# Fitting a nanobody to a plant CS domain-containing protein

How can a binder cover exposed hydrophobic side chains while satisfying the polar groups among them? This site on a flowering-plant CS domain-containing protein poses that problem, mixing phenylalanines with charged residues and open stretches of backbone. All structures and binding outcomes described here come from computation, not measurement.

Target sequence: MADKLGPEKRHAFVHNGQKVFEWDQTLEEVNMYIELPKGVPTKLFQCTIQATHVSLGIRGNPPYLNHDLTHPVKTDSSFWTIEDGEMHITLQKREKGKTWSSPIQGQGSLDPYAADQEQKRLMLQRFQEENPGFDFSQAQFTGTCPDPRTFMGGIRSE

Starting nanobody: DVQLVESGGGLVQPGGSLRLSCAASGFTFSSYVMGWFRQAPGKEREFIGAIILAIGLIYYAVSEKGRFTISRDNSKNTLYLQMNSLRPEDTAVYYCAASLTSRGPIRAEAWDYWGQGTLVTVSS

Backbone model:
């Protein structure tokens, strides 16, 4: 039978019992959230976003993360900020509607259930944006969700 | 060769419930959108809600505050509309509609096929 989607949540990547980062996504963006160590002046934190690569850390030290992204991003509109001891990296997807299974190759991957739920959330976002006069508050899905980019004629890109 | 046949309409008292059926033939369910509309006397046809059958995504017009529920039975190629807490202003001819295109987002004007309608009268 049809199921309602659960609440949106940040996805955590945990390695050796420690949370390395959290992440979430929309049709257009992938967001990464990294807790920063206390006692380091904010100005010493550094993040470099390239089309298929991200690195971040404390200036003068080996990077905390230095890895390839799962899919390409638009570097000119991707950025990062720091607030309340948390670095927030906003990655603009090169392919709108592409559902990322992880932000970093090999890290933060969604299990099959979470991945299916994620794709359904992005499909719902697509239909809400395309049909603003409709109420999707009771939306329910059955079965496996196809790619939001290609289903029923796909998302138009300019 | 596409046919949509609604049934289940009738007379019901205020506060009552009714389930409408729409039997579909002449097409395969996957990749279709099906929906319900109604037309009260003297009014334009009003969208109620729809389902994207391939993924089971169900959505409703903003005005339909949870009293109506859409469901389907794929083995019977049948769409349902469960209507609860019926009011006299729900009196209308109820129509089932379908779009066979796999193109574009779901929009009210994208409906290619229509049934003949079934009358629901809510009156004491």
């Amino acid at each position: 039978m049809a199921d309602k989607l659960g609440p949106e949540k940040r996805h955590a990547f945990v390695h050796n019992g420690q949370k390395v980062f959290e992440w979430d996504q929309t049709l257009e963006e992938v967001n990464m959230y990294i807790e920063l160590p206390k006692g380091v002046p904010t100005k010493l934190f550094q993040c470099t976003i390239q089309a298929t690569h991200v690195s971040l850390g404390i200036r003068g030290n080996p990077p905390y993360l230095n890895h390839d992204l799962t899919h390409p991003v638009k570097t000119d509109s991707s950025f990062w900020t720091i607030e309340d001891g948390e670095m927030h990296i906003t990655l603009q997807k090169r392919e709108k509607g592409k559902t990322w299974s992880s932000p970093i190759q090999g890290q933060g991957s969604l299990d099959p259930y979470a991945a299916d739920q994620e794709q359904k959330r992005l499909m719902l976002q697509r239909f809400q944006e395309e049909n603003p006069g409709f109420d999707f508050s009771q939306a329910q899905f059955t079965g496996t969700c196809p790619d939001p980019r290609t289903f029923m004629g796909g998302i138009r890109s300019e | 060769d596409v046919q949509l046949v609604e049934s289940g309409g009738g007379l019901v008292q205020p506060g009552g419930s009714l389930r409408l059926s729409c039997a579909a033939s002449g097409f395969t369910f996957s990749s279709y959108v099906m929906g319900w509309f109604r037309q009260a006397p003297g009014k334009e046809r009003e969208f109620i809600g729809a389902i994207i059958l391939a993924i089971g995504l169900i959505y409703y017009a903003v005005s339909e505050k949870g009293r109506f529920t859409i469901s389907r039975d794929n083995s019977k190629n049948t769409l349902y509309l469960q209507m609860n807490s019926l009011r006299p202003e729900d009196t209308a001819v109820y129509y089932c509609a379908a779009s066979l295109t796999s193109r574009g987002p779901i929009r009210a004007e994208a409906w290619d096929y229509w049934g003949q309608g079934t009358l629901v009268t809510v009156s004491s």

Numbering is sequential along each chain and follows no antibody scheme. Every substitution is in the binder, whose three binding loops are called CDRs. Each variant is built on and compared with the parent sequence, the best design so far.

## p.Ile52Val/p.Pro105Ile

What follows from trimming a CDR2 side chain and replacing a CDR3 proline? Predicted affinity is higher, and both substitutions carry forward.

Val52 keeps isoleucine's contacts with target Phe127 and Phe151. Whereas Pro105 only grazes the target, Ile105 rests against its Phe134. Binder Arg103 gains a salt bridge to target Glu130, and binder Ser102 a backbone hydrogen bond to target Asn131. Removing proline may let CDR3 settle, though neither substitution is tested alone.

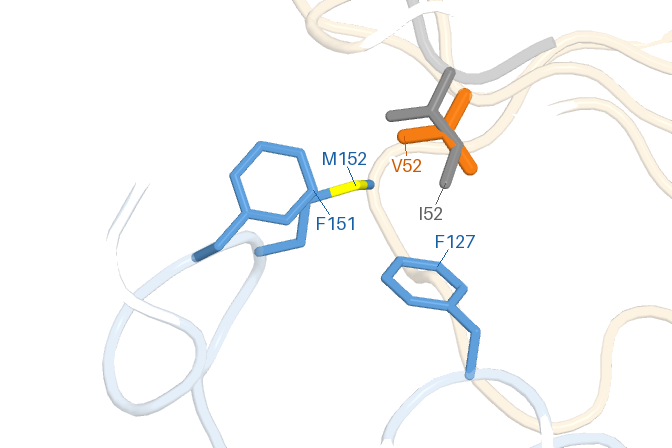
Binder p.Ile52Val, with the old side chain gray, the new one orange, and target Phe127, Phe151 and Met152 blue. Dashes in these pictures mark polar contacts in a single prediction; the text follows the consensus of the predictions, so the two can differ.

## p.Tyr59Leu/p.Arg103Asn

How do leucine in CDR2 and asparagine in CDR3 fare? The variant is predicted to bind more weakly.

Leu59, like tyrosine, meets target Phe134 and Phe136. Asn103 still touches target Glu130 but loses the salt bridge, along with a hydrogen bond to the target's Gly154 backbone. These polar losses plausibly contribute.

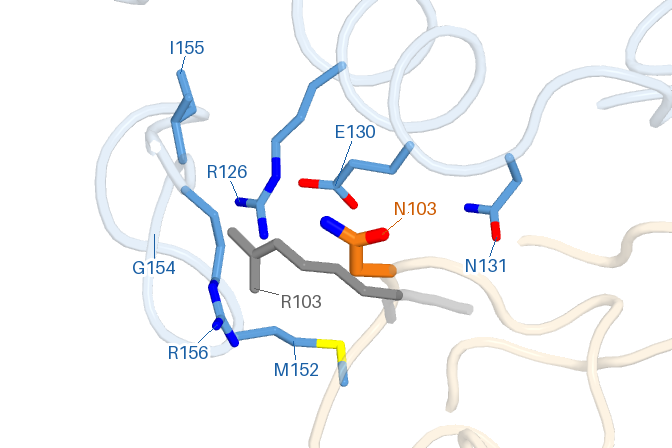
Binder p.Arg103Asn near target Glu130, Gly154 and Arg156.

## p.Ile55Pro/p.Ser99Arg

What if CDR2 receives a proline and CDR3 an arginine? Predicted affinity is far lower, with no reliable binding arrangement.

Ile55 lies against target Phe141, Pro146 and Phe151 and pairs its backbone with target Thr142. Proline has less reach and no amide hydrogen, so it could disrupt both roles. Arginine also adds bulk where Ser99 skims target Met152.

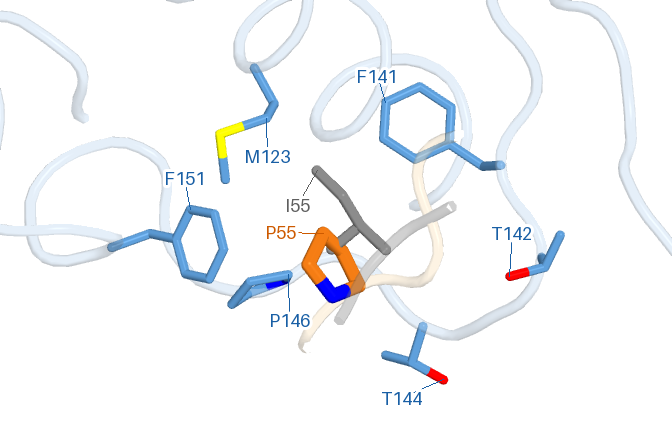
Binder p.Ile55Pro among target Phe141, Thr142, Pro146 and Phe151.

## p.Val52Asn/p.Thr101Arg

What do an amide in CDR2 and an extra charge in CDR3 bring? This variant is expected to be a weaker binder.

Asn52 still meets target Phe127 and Phe151, while Arg101, like threonine, hardly reaches target Met152. New contacts appear elsewhere, but the cost of burying a polar amide against aromatic rings may outweigh them.

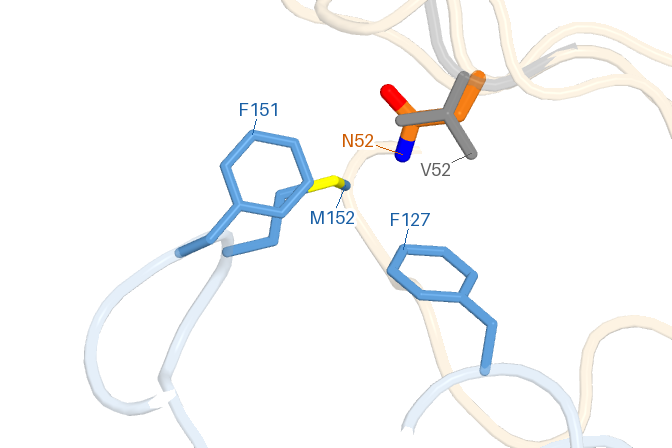
Binder p.Val52Asn beside target Phe127, Phe151 and Met152.

## p.Leu57Phe/p.Ser102Gly

What happens when CDR2 gains a ring and CDR3 loses a hydroxyl? The pair is predicted to destabilize the complex greatly, leaving its geometry uncertain.

Leu57 fits against target Phe127, Ala139 and Phe141, where phenylalanine may be too bulky. Glycine cannot make Ser102's side-chain hydrogen bonds to target Arg126 and Glu130.

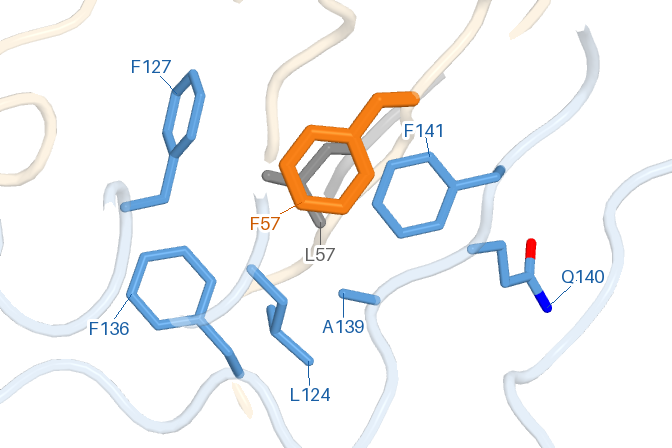
Binder p.Leu57Phe with target Phe127, Ala139 and Phe141.

## p.Ile106Gly/p.Arg107Ser

Does shrinking two CDR3 neighbors matter? It is predicted to be advantageous, and both substitutions join the parent sequence.

Gly106 largely gives up isoleucine's contact with target Phe134, and binder Ile105 shifts from that ring to target Asn131. Neither residue at position 107 engages the target steadily. These contacts do not explain the gain, though the loop may be less strained.

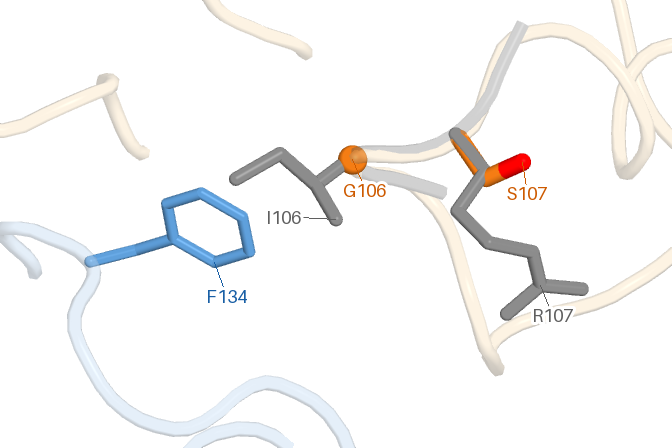
Binder p.Ile106Gly/p.Arg107Ser near target Phe134.

## p.Val33Ala/p.Arg103Asn

How does asparagine at 103 combine with a smaller CDR1 residue? The combination is predicted to be severely damaging, and no dependable placement emerges.

Asparagine removes the charge that pairs with target Glu130, while alanine shortens the side chain resting on target Met152. Two loops may thus lose support together.

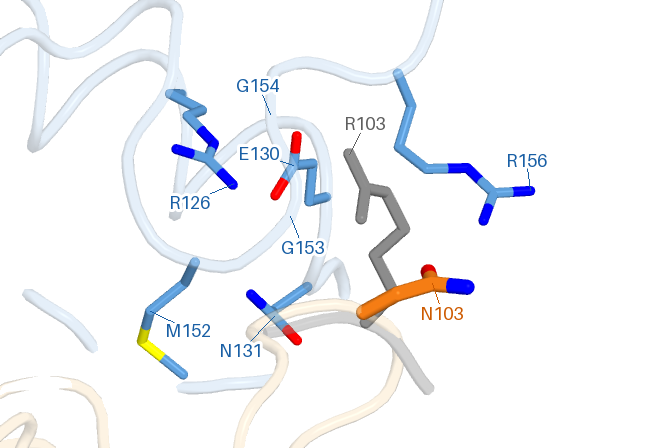
Binder p.Arg103Asn with target Glu130, Met152 and Arg156.

## p.Val52Ser/p.Gly106Trp

What about serine in CDR2 with tryptophan in CDR3? The variant is predicted to bind far more weakly and cannot be positioned reliably.

Serine offers less nonpolar surface than valine to target Phe127 and Phe151. Gly106 only brushes target Phe134, but tryptophan might crowd that spot or restrict the loop.

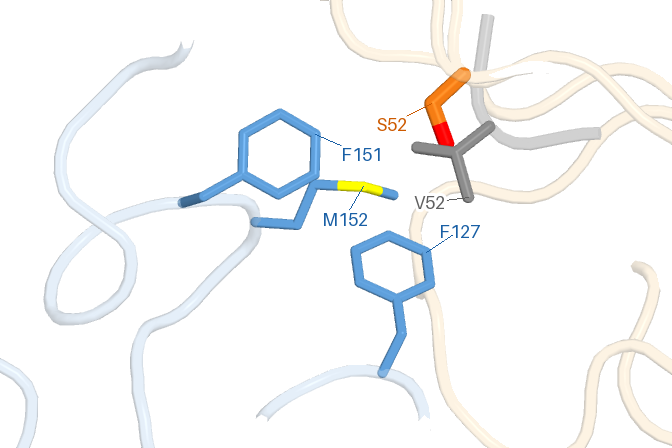
Binder p.Val52Ser facing target Phe127, Phe151 and Met152.

## p.Thr101Leu/p.Ser102Trp

How does CDR3 respond to two larger, hydrophobic residues? Predicted affinity is much lower, and the binding mode is unresolved.

Thr101 has little contact to lose. Ser102, however, sits against target Phe127 and hydrogen-bonds to target Arg126 and Glu130, an arrangement that a bulky indole probably cannot reproduce.

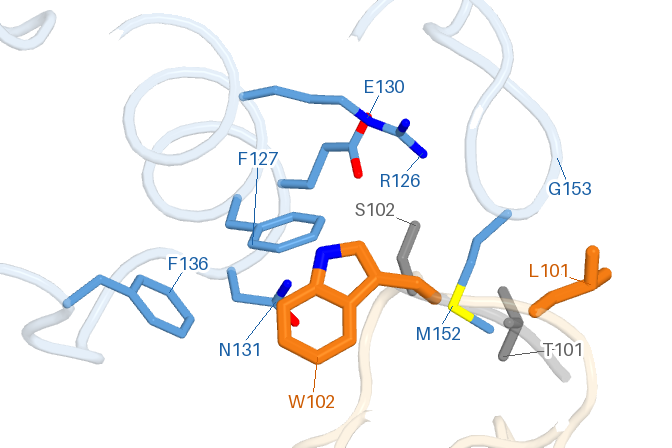
Binder p.Thr101Leu/p.Ser102Trp near target Arg126, Phe127, Glu130 and Met152.

## p.Tyr59Met/p.Ser102Lys

What do long, flexible side chains do in CDR2 and CDR3? They are predicted to destabilize the complex.

Met59 keeps tyrosine's contact with target Phe136 but loses target Phe134. Lys102 forfeits serine's hydrogen bonds and scarcely reaches target Glu130. An opposite charge nearby does not guarantee a salt bridge.

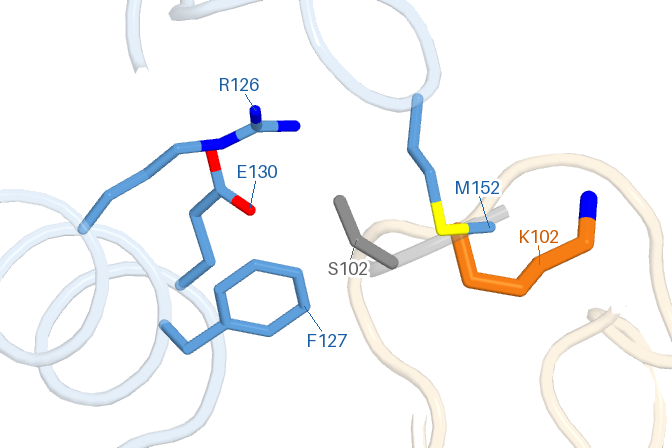
Binder p.Ser102Lys beside target Arg126, Phe127 and Glu130.

## p.Thr101Phe/p.Gly104Thr

What results from enlarging these two CDR3 residues? The variant is expected to be a much weaker binder.

Position 101 remains marginal to target Met152, and position 104 to target Asn131, so contacts explain little. Glycine may permit a backbone turn that branched threonine resists.

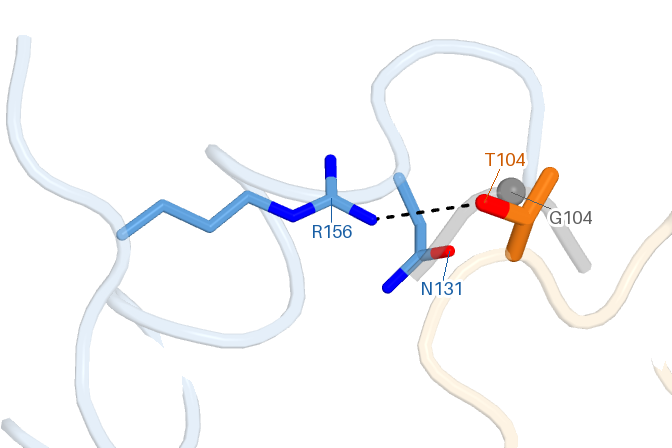
Binder p.Gly104Thr with target Asn131 and Arg156.

## p.Ala54Thr/p.Leu57Trp

How does added bulk in CDR2 fare? It is predicted to be highly damaging, with no trustworthy model of the complex.

Ala54 already meets target Phe151, and Leu57 nestles against target Phe127, Ala139 and Phe141. Overcrowding would fit both aromatic replacements at 57, although each comes with another substitution.

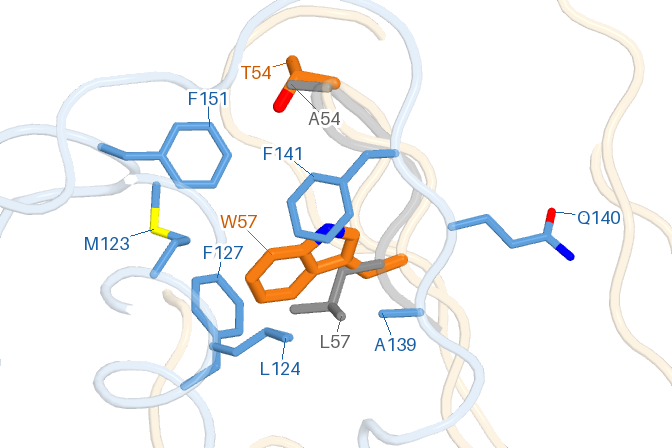
Binder p.Ala54Thr/p.Leu57Trp among target Phe127, Ala139, Phe141 and Phe151.

## p.Ile58Ala/p.Leu100Asp

What if hydrophobic residues in CDR2 and CDR3 give way to alanine and aspartate? The variant is predicted to bind more tightly and becomes the parent sequence.

Before and after, position 58 only skims target Ala139, and position 100 target Met152. Direct contacts leave the gain unexplained; loop shape or overall charge might contribute.

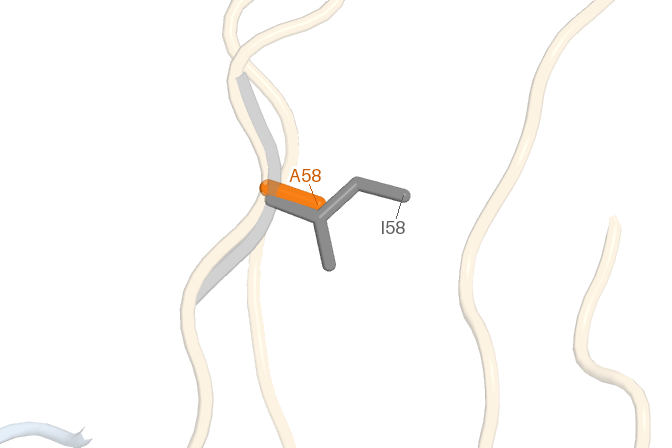
Binder p.Ile58Ala, with no target residue close enough to draw.

## p.Val52Ile/p.Ile105Val

Does exchanging valine and isoleucine between CDR2 and CDR3 make a difference? Predicted affinity is far lower, without a convincing bound arrangement.

Val52 contacts target Phe127 and Phe151, while Ile105 lightly touches target Asn131. The starting nanobody accommodates Ile52, so its size alone is an unconvincing explanation, and the cause remains unclear.

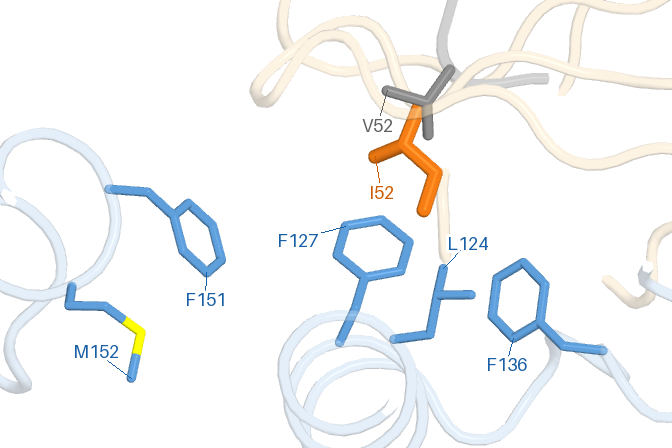
Binder p.Val52Ile near target Phe127, Phe136 and Phe151.

## p.Val52Asn/p.Asp100Leu

What happens when asparagine at 52 accompanies a return to leucine at 100? The variant is predicted to bind much more weakly.

Contacts look unchanged, with Asn52 against target Phe127 and Phe151 and Leu100 grazing target Met152. Burying the amide may again be costly, and losing aspartate may add to the penalty.

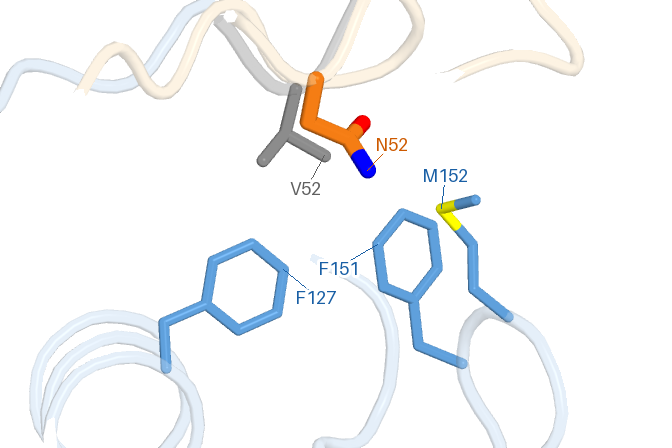
Binder p.Val52Asn alongside target Phe127, Phe151 and Met152.

## What this target wants from a binder

The best design overall carries p.Ile52Val/p.Ile58Ala/p.Leu100Asp/p.Pro105Ile/p.Ile106Gly/p.Arg107Ser. Its predicted affinity is far higher than the starting nanobody's, and its interface is modelled with moderate confidence.

Final nanobody: DVQLVESGGGLVQPGGSLRLSCAASGFTFSSYVMGWFRQAPGKEREFIGAIVLAIGLAYYAVSEKGRFTISRDNSKNTLYLQMNSLRPEDTAVYYCAASDTSRGIGSAEAWDYWGQGTLVTVSS

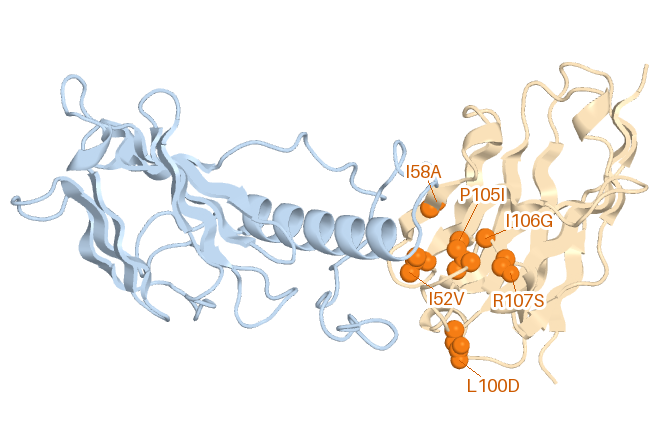
The final complex, with the target pale blue, the binder pale orange and side chains that differ from the start as orange spheres.

The predictions favor a compact hydrophobic CDR2: Val52, Ala54, Ile55 and Leu57 cover the patch formed by target Phe127, Phe141 and Phe151. Binder Phe47, Tyr59 and Val62 gather around target Phe134, and binder Val33 meets target Met152. Backbone hydrogen bonds tie binder Ile55 and Tyr60 to target Thr142 and Asp135, respectively.

Along the polar edge formed by target Arg126, Glu130 and Asn131, they favor a CDR3 with a small hydrogen-bonding serine at 102, a salt-bridging arginine at 103 and glycine at 104. Smaller or more polar residues suit peripheral binder positions 58, 100, 106 and 107.

Because the substitutions come in pairs, these preferences remain inferences. Within that limit, the predictions favor avoiding polar residues at binder position 52, proline at 55, aromatic bulk at 57, and replacement of Ser102, Arg103 or Gly104.